Nanobody mutations at the helix and strand face of a phage protein

The target is a phage protein from Archaeoglobales, and the sequence used here may be only one domain of it. The binder is a nanobody, a single antibody domain that reaches its target mainly through three loops, CDR1, CDR2 and CDR3. All structures and binding effects described here are computed predictions; none has been measured in the laboratory.

Target sequence: MSFEKILENKGTLVNLIQISKVDNQGYLEVQETVVQAKMIILPLKSEERQFWQEIGISKAEMKAYTDVDLKTGWQVEVDGKRYTIRAYENYGTYKKAILEAME

Starting nanobody: QVQLVESGGGLVQAGGSLRLSCAASESISSINFMGWFRQAPGPEREFVATISGNGGDTYYRNSVKGRFTISRDNAKNTVYLQMNNMKPEDTAVYYCAAIKFLDFSTGSPKYYWGQGTQVTVSS

Predicted starting complex, target first:
Amino acid sequence: MSFEKILENKGTLVNLIQISKVDNQGYLEVQETVVQAKMIILPLKSEERQFWQEIGISKAEMKAYTDVDLKTGWQVEVDGKRYTIRAYENYGTYKKAILEAME
Amino acid sequence: QVQLVESGGGLVQAGGSLRLSCAASESISSINFMGWFRQAPGPEREFVATISGNGGDTYYRNSVKGRFTISRDNAKNTVYLQMNNMKPEDTAVYYCAAIKFLDFSTGSPKYYWGQGTQVTVSS
Repeated sequence: MSFEKILENKGTLVNLIQISKVDNQGYLEVQETVVQAKMIILPLKSEERQFWQEIGISKAEMKAYTDVDLKTGWQVEVDGKRYTIRAYENYGTYKKAILEAME
Repeated sequence: QVQLVESGGGLVQAGGSLRLSCAASESISSINFMGWFRQAPGPEREFVATISGNGGDTYYRNSVKGRFTISRDNAKNTVYLQMNNMKPEDTAVYYCAAIKFLDFSTGSPKYYWGQGTQVTVSS
């Protein structure tokens, strides 16, 4: 079964908040673009949480699988909760990301 | 295989400052995380600060926040730790680390370590 079919069957629609900073005449502005994306979002296992905590990402809670482009610092909002993308790896047809809770 | 060379350790009086450097043998933007860990006599090696390879996001141990700053220079493949307002409890061997993921999903990272540099803070 392809990742596309797995994502279609098990994925959740999320808001992907794409964040950039642009220089506007000496003022640094934060610009956000919100797009909908489909992601499979799962809690981190205990040993996975421990690793991320050991390197300072203390609120790492979730991992995500998706086929859309990702960037560290972008955010994912699902079920009213926001997460920051702290790391991701590209496996060709999909990406896997680590999400840290914002609050 | 990542090779790391630390420099900048030494003796400093409490309240003083030191700057550690860690030169890497490959591009630090391709390494998932770079960081500093320290080991005092007895306890396990503990996290001090990390910086992500691509985003430049920084993370600190709570006891060093506001006093220590991690930074990078991608052109020189070098990571720095600026240590200000140093305290005797900061005394340790400081190790530079590069962290590459063999399997991102299982939390099976590969750590590459420098030789360590002694930092001693006197009263």

Residues are numbered sequentially along each chain, so nanobody positions do not follow an antibody numbering scheme. The site on the target combines a helix carrying Phe51, Trp52, Glu54 and Ile55, the loop after it with Gly56 and Ile57, and neighbouring strands that include Arg86 to Glu89 and Lys96 to Ile98. It is largely greasy, with charged residues around it. In the starting model, binder residues Phe33 (CDR1), Phe47 (framework), Thr50 and Tyr59 (CDR2) meet the end of the helix and the loop, while CDR3 covers Phe51, Trp52 and the strands. Each step below mutates the template, meaning the best design so far, which at first is the starting nanobody.

Step 1. Characterise the effect of Gly55→Pro/Tyr111→Gly on binding to the target.
Prediction: binding suffers, and the template is unchanged. Gly55, in CDR2, only grazes target Thr72, whereas Tyr111, late in CDR3, lies against target Phe51. The mutant's pose is too uncertain to show new contacts. A likely factor is that glycine has no side chain to cover Phe51, but the two mutations are not separated here.

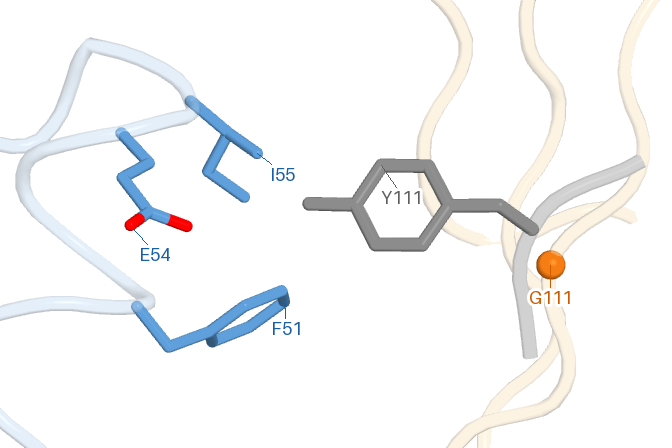
Close-up of Tyr111→Gly laid onto the earlier pose, with the old side chain gray, the new one orange and target residues Phe51, Glu54 and Ile55 blue. Each close-up shows one of several predicted models, with close polar atoms joined by dashes; the text goes by what most predictions agree on, which may be fewer bonds.

Step 2. Would you be so kind as to say whether the Tyr59→Met/Phe104→Asp variant binds the target more tightly or more loosely than the template?
Prediction: more loosely, so the template stays. Tyr59, in CDR2, covers target Gly56, Ile57 and Arg86. Phe104, in CDR3, is the broadest contact of the starting design, touching Trp52, Ala87, Tyr88, Glu89, Lys96, Ala97 and Ile98. No reliable pose emerges for the mutant. Placing a charged aspartate among so many greasy neighbours probably costs binding, though methionine at 59 may contribute too.

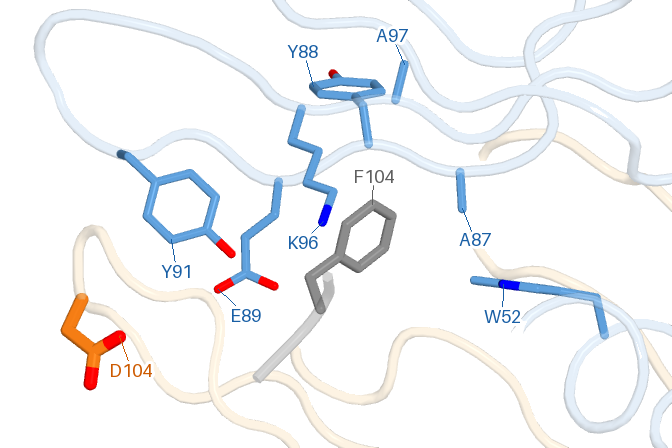
Close-up of Phe104→Asp laid onto the earlier pose, near target residues Trp52, Ala87, Tyr88, Glu89, Tyr91, Lys96 and Ala97.

Step 3. With Thr50→Tyr/Tyr59→Trp, is binding to the target tightened or loosened?
Prediction: loosened, by the look of it, and neither mutation is kept. Both positions are in CDR2. The Thr50 side chain hydrogen-bonds to the backbone of target Ile55 and also rests on that residue; Tyr59 again covers Gly56, Ile57 and Arg86. The new contacts cannot be read with confidence. Perhaps the larger side chains fit poorly where the originals sit, but the pair does not show which one matters more.

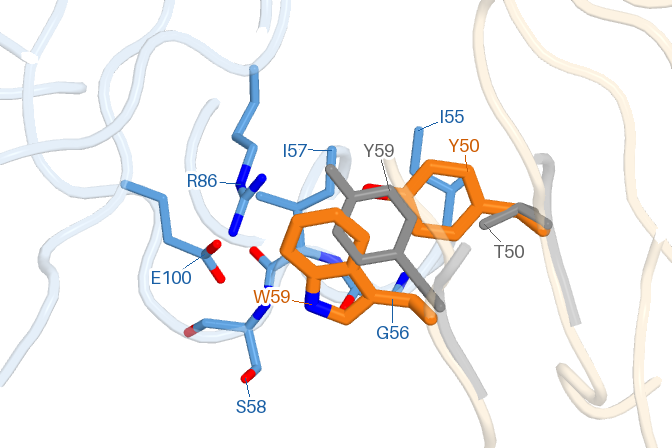
Close-up of Thr50→Tyr and Tyr59→Trp laid onto the earlier pose, near target residues Ile55, Gly56, Ile57, Ser58, Arg86 and Glu100.

Step 4. Is Thr50→Tyr/Ser105→Gly tolerated without loss of affinity?
Prediction: no, affinity is lost, and the starting nanobody is still the template. Thr50 bonds to the backbone of Ile55 as before. Ser105, in CDR3, packs against target Lys96 and hydrogen-bonds to it through its own backbone. Glycine also has a backbone, so that bond is not necessarily forfeited, and the uncertain mutant pose does not settle the matter. Tyrosine at 50 has now appeared in two weaker pairs, but never alone.

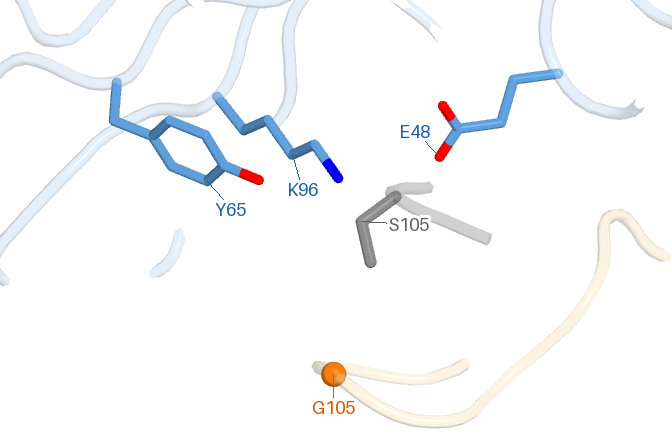
Close-up of Ser105→Gly laid onto the earlier pose, near target residues Glu48, Tyr65 and Lys96.

Step 5. Characterise the effect of Phe101→Asp on binding to the target.
Prediction: binding improves, and Asp101 is carried into the new template. Phe101, in CDR3, had packed on target Phe51 and Trp52. Asp101 instead sits close to Glu89, a pairing of like charges that should be unfavourable in itself. Around it, Leu102 gains Trp52, and Phe104 gains Glu48 and Phe51 while losing Ala87, Tyr88 and Glu89. These exchanges do not clearly explain the gain.

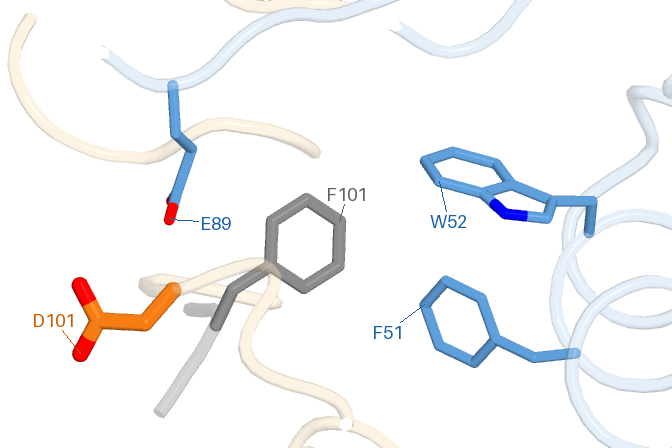
Close-up of Phe101→Asp, with target residues Phe51, Trp52 and Glu89.

Step 6. Would you kindly say whether the Gly55→Lys/Ile99→Leu variant binds the target more tightly or more loosely than the template?
Prediction: far more loosely, so the Asp101 design remains the template. Gly55 has only its slight touch on Thr72. Ile99, in CDR3, packs between target Phe51 and Ile55. Leucine is as greasy as isoleucine and of the same size, differing only in shape, so the scale of the loss is not obvious. The mutant pose is unreliable, and the lysine may be partly or wholly responsible.

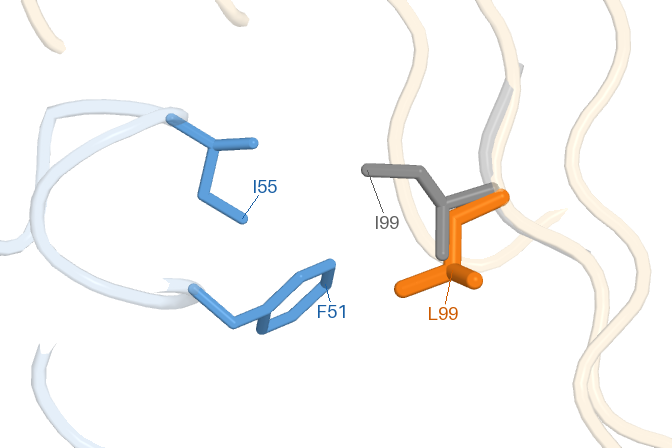
Close-up of Ile99→Leu laid onto the earlier pose, near target residues Phe51 and Ile55.

Step 7. With Thr106→Arg/Pro109→Ala, is binding to the target tightened or loosened?
Prediction: tightened, by the look of it, and both mutations join Asp101 in the new template. Both positions are in CDR3. Thr106 had no steady contact, and Arg106 only brushes target Glu48. Position 109 packs on Phe51 before and after. The larger change is a shift of the whole pose: Asp57 gains a hydrogen bond to Thr72, Tyr59 packs on Arg86 and Phe104 regains Ala87, while Phe33 gives up Ile57 and Ala87. Asp101 also moves away from Glu89, and easing that repulsion may help. The two mutations share the credit.

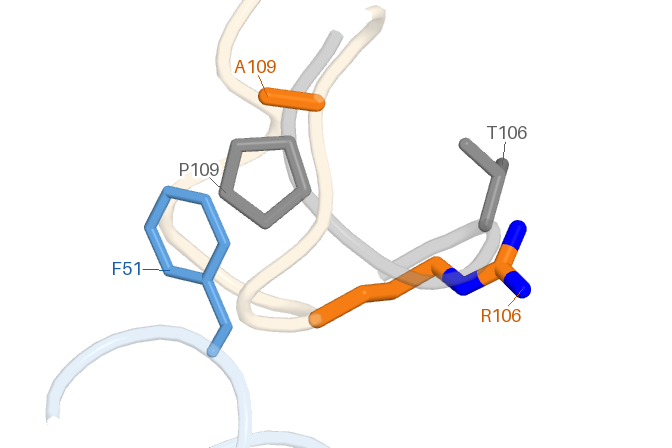
Close-up of Thr106→Arg and Pro109→Ala, with target residue Phe51.

Step 8. Is Phe104→Ile tolerated without loss of affinity?
Prediction: no, much affinity is lost, and Phe104 stays in the template. There, Phe104 packs on Trp52, Ala87, Tyr88, Glu89, Lys96 and Ile98, and its backbone bonds to Lys96. Ile104 keeps most of this packing but misses Tyr88, and its backbone bonds to Glu89 instead. Ser105 also loses its backbone bond to Lys96. Isoleucine is smaller and not aromatic, so it may fill this space less well in the present template.

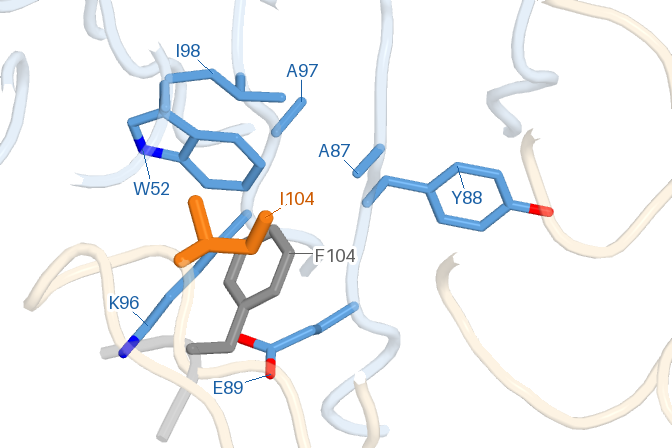
Close-up of Phe104→Ile, with target residues Trp52, Ala87, Tyr88, Glu89, Lys96, Ala97 and Ile98.

Step 9. Characterise the effect of Phe104→Ile/Ser108→Thr on binding to the target.
Prediction: binding suffers, and the template is unchanged. This time Ile104 touches all the residues that Phe104 did, including Tyr88, and Phe33 gains Ile57. Even so, the backbone bond at 104 again moves from Lys96 to Glu89, and that of Ser105 to Lys96 disappears. Ser108, in CDR3, had only grazed Phe51, and Thr108 has no steady contact. The lost bonds to Lys96 may outweigh the preserved packing.

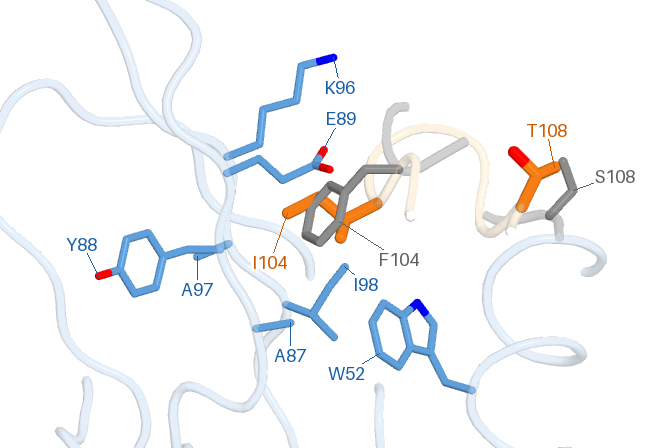
Close-up of Phe104→Ile and Ser108→Thr, with target residues Trp52, Ala87, Tyr88, Glu89, Lys96, Ala97 and Ile98.

Step 10. Could you please say whether the Ser108→Asn/Tyr111→Phe variant binds the target more tightly or more loosely than the template?
Prediction: much more loosely, so neither mutation is kept. In the template, Tyr111 packs on Phe51 and hydrogen-bonds to target Glu54. Phe111 still packs on Phe51 and adds Ile55, but it lacks the hydroxyl group, and the bond to Glu54 is gone. Phe33 gains Ile57 and Ala87, Ser105 loses its backbone bond to Lys96, and Asn108 makes no steady contact. The missing hydroxyl is a plausible cause, though asparagine is not ruled out.

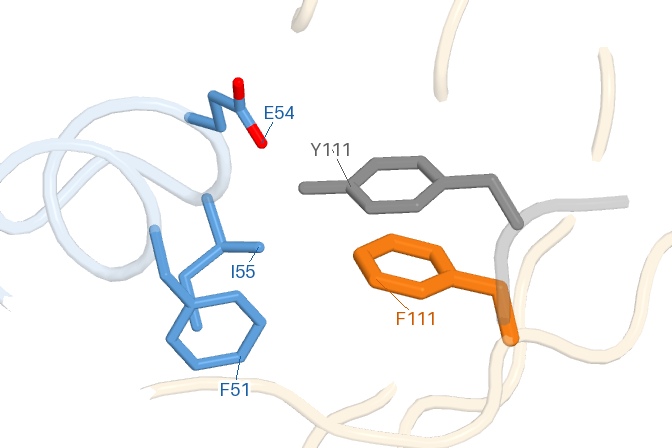
Close-up of Tyr111→Phe, with target residues Phe51, Glu54 and Ile55.

Step 11. With Leu102→Tyr, is binding to the target tightened or loosened?
Prediction: loosened, and by a wide margin, so Leu102 stays. This CDR3 residue packs on target Phe51 and Trp52. The mutant has no dependable pose, so its contacts cannot be compared. Since the mutation stands alone, the predicted loss belongs to it; tyrosine's greater bulk may be hard to fit here.

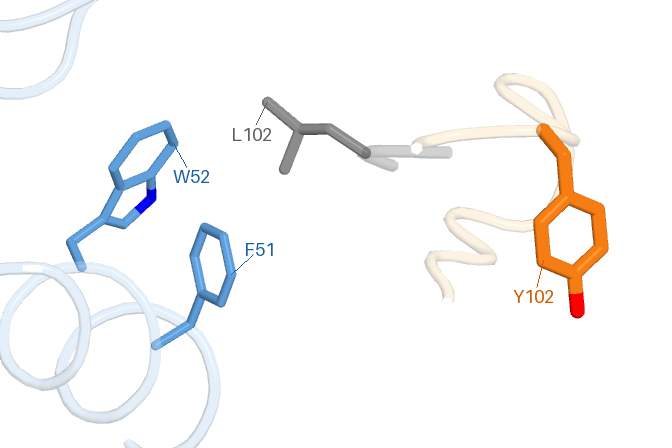
Close-up of Leu102→Tyr laid onto the earlier pose, near target residues Phe51 and Trp52.

Step 12. Is Phe104→Ala tolerated without loss of affinity?
Prediction: no, the loss is large, and the template holds. Phe104 spans the helix residue Trp52 and the strand residues Ala87, Tyr88, Glu89, Lys96 and Ile98. Alanine is too small to cover that surface, which probably accounts for the loss, although the mutant pose is too uncertain to confirm it.

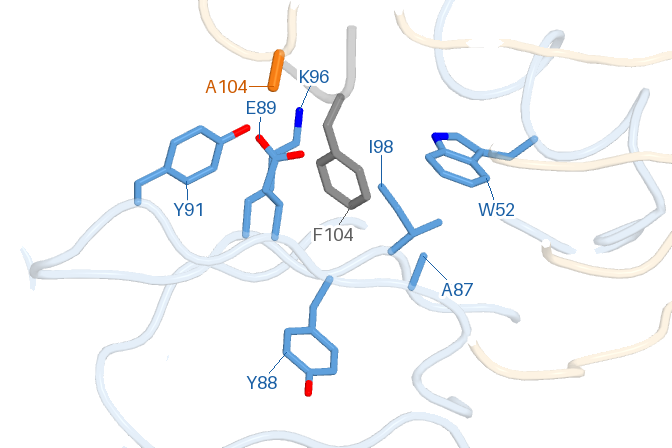
Close-up of Phe104→Ala laid onto the earlier pose, near target residues Trp52, Ala87, Tyr88, Glu89, Tyr91, Lys96 and Ile98.

Step 13. Characterise the effect of Tyr111→Asp on binding to the target.
Prediction: binding suffers badly, and Tyr111 is retained. The tyrosine combines packing on Phe51 with a hydrogen bond to Glu54. Aspartate loses the aromatic ring and brings a negative charge to the neighbourhood of a negatively charged glutamate, a likely source of trouble. No trustworthy pose is available to show where it settles.

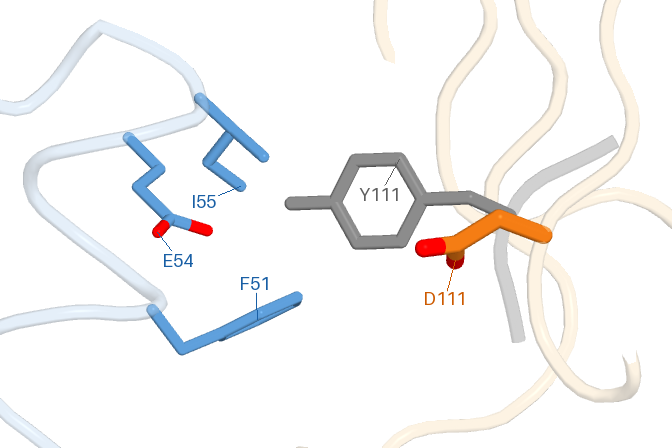
Close-up of Tyr111→Asp laid onto the earlier pose, near target residues Phe51, Glu54 and Ile55.

Step 14. Might one ask whether the Ser105→Thr/Tyr111→Phe variant binds the target more tightly or more loosely than the template?
Prediction: far more loosely, and the template is not replaced. Ser105 gives up its backbone bond to Lys96, and Thr105 makes only light contact with Glu48, Tyr91 and Lys96. Phe111 again packs on Phe51 and Ile55 without the bond to Glu54, while Ile99 loses Phe51. Fewer polar bonds may explain the result, but the two mutations cannot be told apart.

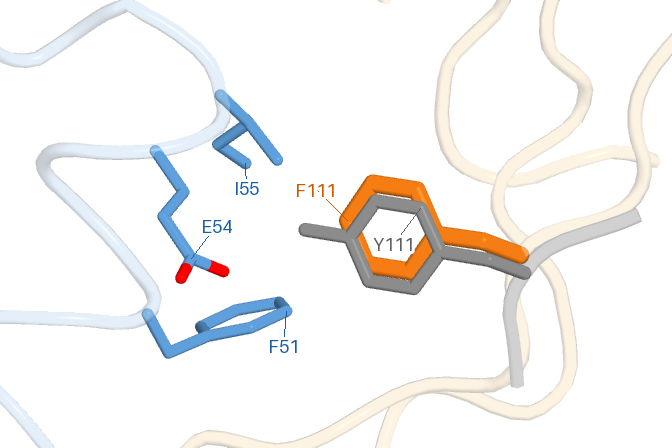
Close-up of Tyr111→Phe, with target residues Phe51, Glu54 and Ile55.

Step 15. With Phe104→Ile/Arg106→His, is binding to the target tightened or loosened?
Prediction: loosened, heavily, so Phe104 and Arg106 both remain. The pose shifts, and Ile104 ends up against target Phe3, Tyr65 and Tyr94 rather than the Trp52 and strand surface. His106 merely grazes Leu42, where Arg106 had brushed Glu48. In CDR2, Asp57 loses its bond to Thr72 and Tyr59 its packing on Arg86. Loss of the original contacts probably underlies the result, with no way to divide it between the mutations.

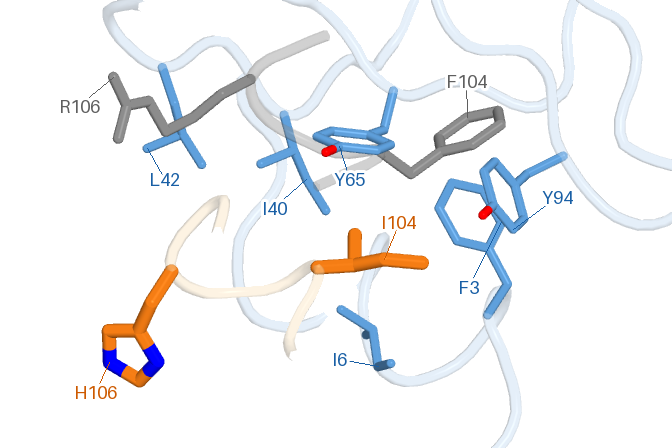
Close-up of Phe104→Ile and Arg106→His, with the old binder laid onto the new pose and target residues Phe3, Ile6, Ile40, Leu42, Tyr65 and Tyr94.

Step 16. Is Asp101→Phe/Phe104→Ile tolerated without loss of affinity?
Prediction: yes, and affinity even improves, so both mutations enter the template. Asp101 had no steady contact; Phe101 packs on Phe51, Trp52, Ala87 and Glu89. Ile104 covers Trp52, Tyr88, Glu89, Lys96, Ala97 and Ile98. Asp103 gains a salt bridge with Lys96, and the backbone bond of Ser105 moves from Lys96 to Lys63. Phe33 trades Trp52 for Ile57, and Leu102 loses Phe51. The broad greasy contact restored at 101 may compensate for the smaller side chain at 104.

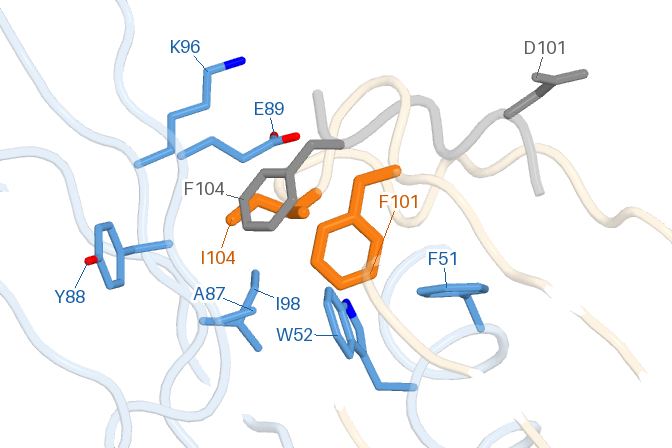
Close-up of Asp101→Phe and Phe104→Ile, with target residues Phe51, Trp52, Ala87, Tyr88, Glu89, Lys96 and Ile98.

The step 16 variant is the best design overall, predicted to bind far better than the starting nanobody, with moderate confidence in its modelled interface. Position 101 has returned to its original phenylalanine, so the net changes are Phe104→Ile, Thr106→Arg and Pro109→Ala.

Final nanobody: QVQLVESGGGLVQAGGSLRLSCAASESISSINFMGWFRQAPGPEREFVATISGNGGDTYYRNSVKGRFTISRDNAKNTVYLQMNNMKPEDTAVYYCAAIKFLDISRGSAKYYWGQGTQVTVSS

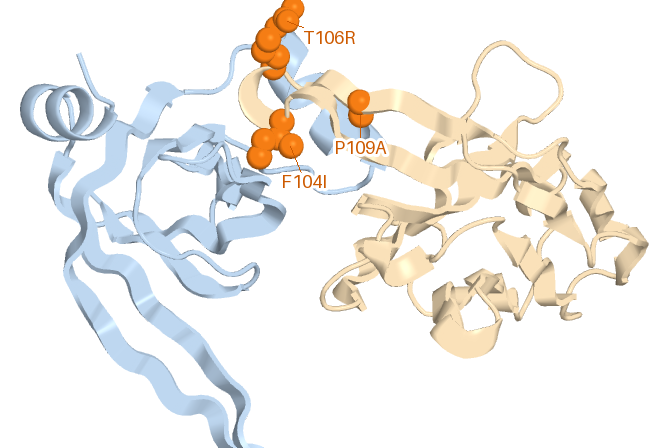
The whole final complex, with the target pale blue, the binder pale orange and the side chains that differ from the start shown as orange spheres.

What does this target want from a binder? The predictions favor a greasy CDR3 surface over Phe51, Trp52 and the neighbouring strands. Positions 101 and 104 appear to depend on each other. Phe104 is favored beside Asp101, whereas Ile104 gains only when Phe101 arrives with it; with Asp101 in place it loses, alone or paired. Alanine at 104 looks too small, and aspartate there fares poorly in a pair.

Position 111 favors tyrosine: aspartate alone is strongly disfavored, and glycine and phenylalanine lose in pairs. Its ring on Phe51 persists in the final model, but the bond to Glu54 does not, so the value of that bond is less certain. Leu102 is better left alone than changed to tyrosine. Ile99 suits the gap between Phe51 and Ile55, though leucine was tried only alongside another mutation. Arg106 and Ala109 are favored as a pair, with no separate credit.

In CDR2, the predictions lean towards a small Thr50 that can bond to the backbone of Ile55 and towards Tyr59 over Gly56, Ile57 and Arg86; every replacement was tested in a pair, so this is tentative. The same caution applies to Ser105, near Lys63 and Lys96. Phe33 and Phe47 make greasy contacts throughout but were never varied. The things to avoid are an acidic side chain near Glu54, too little bulk at 104, and any assumption that a mutation good in one template will be good in another.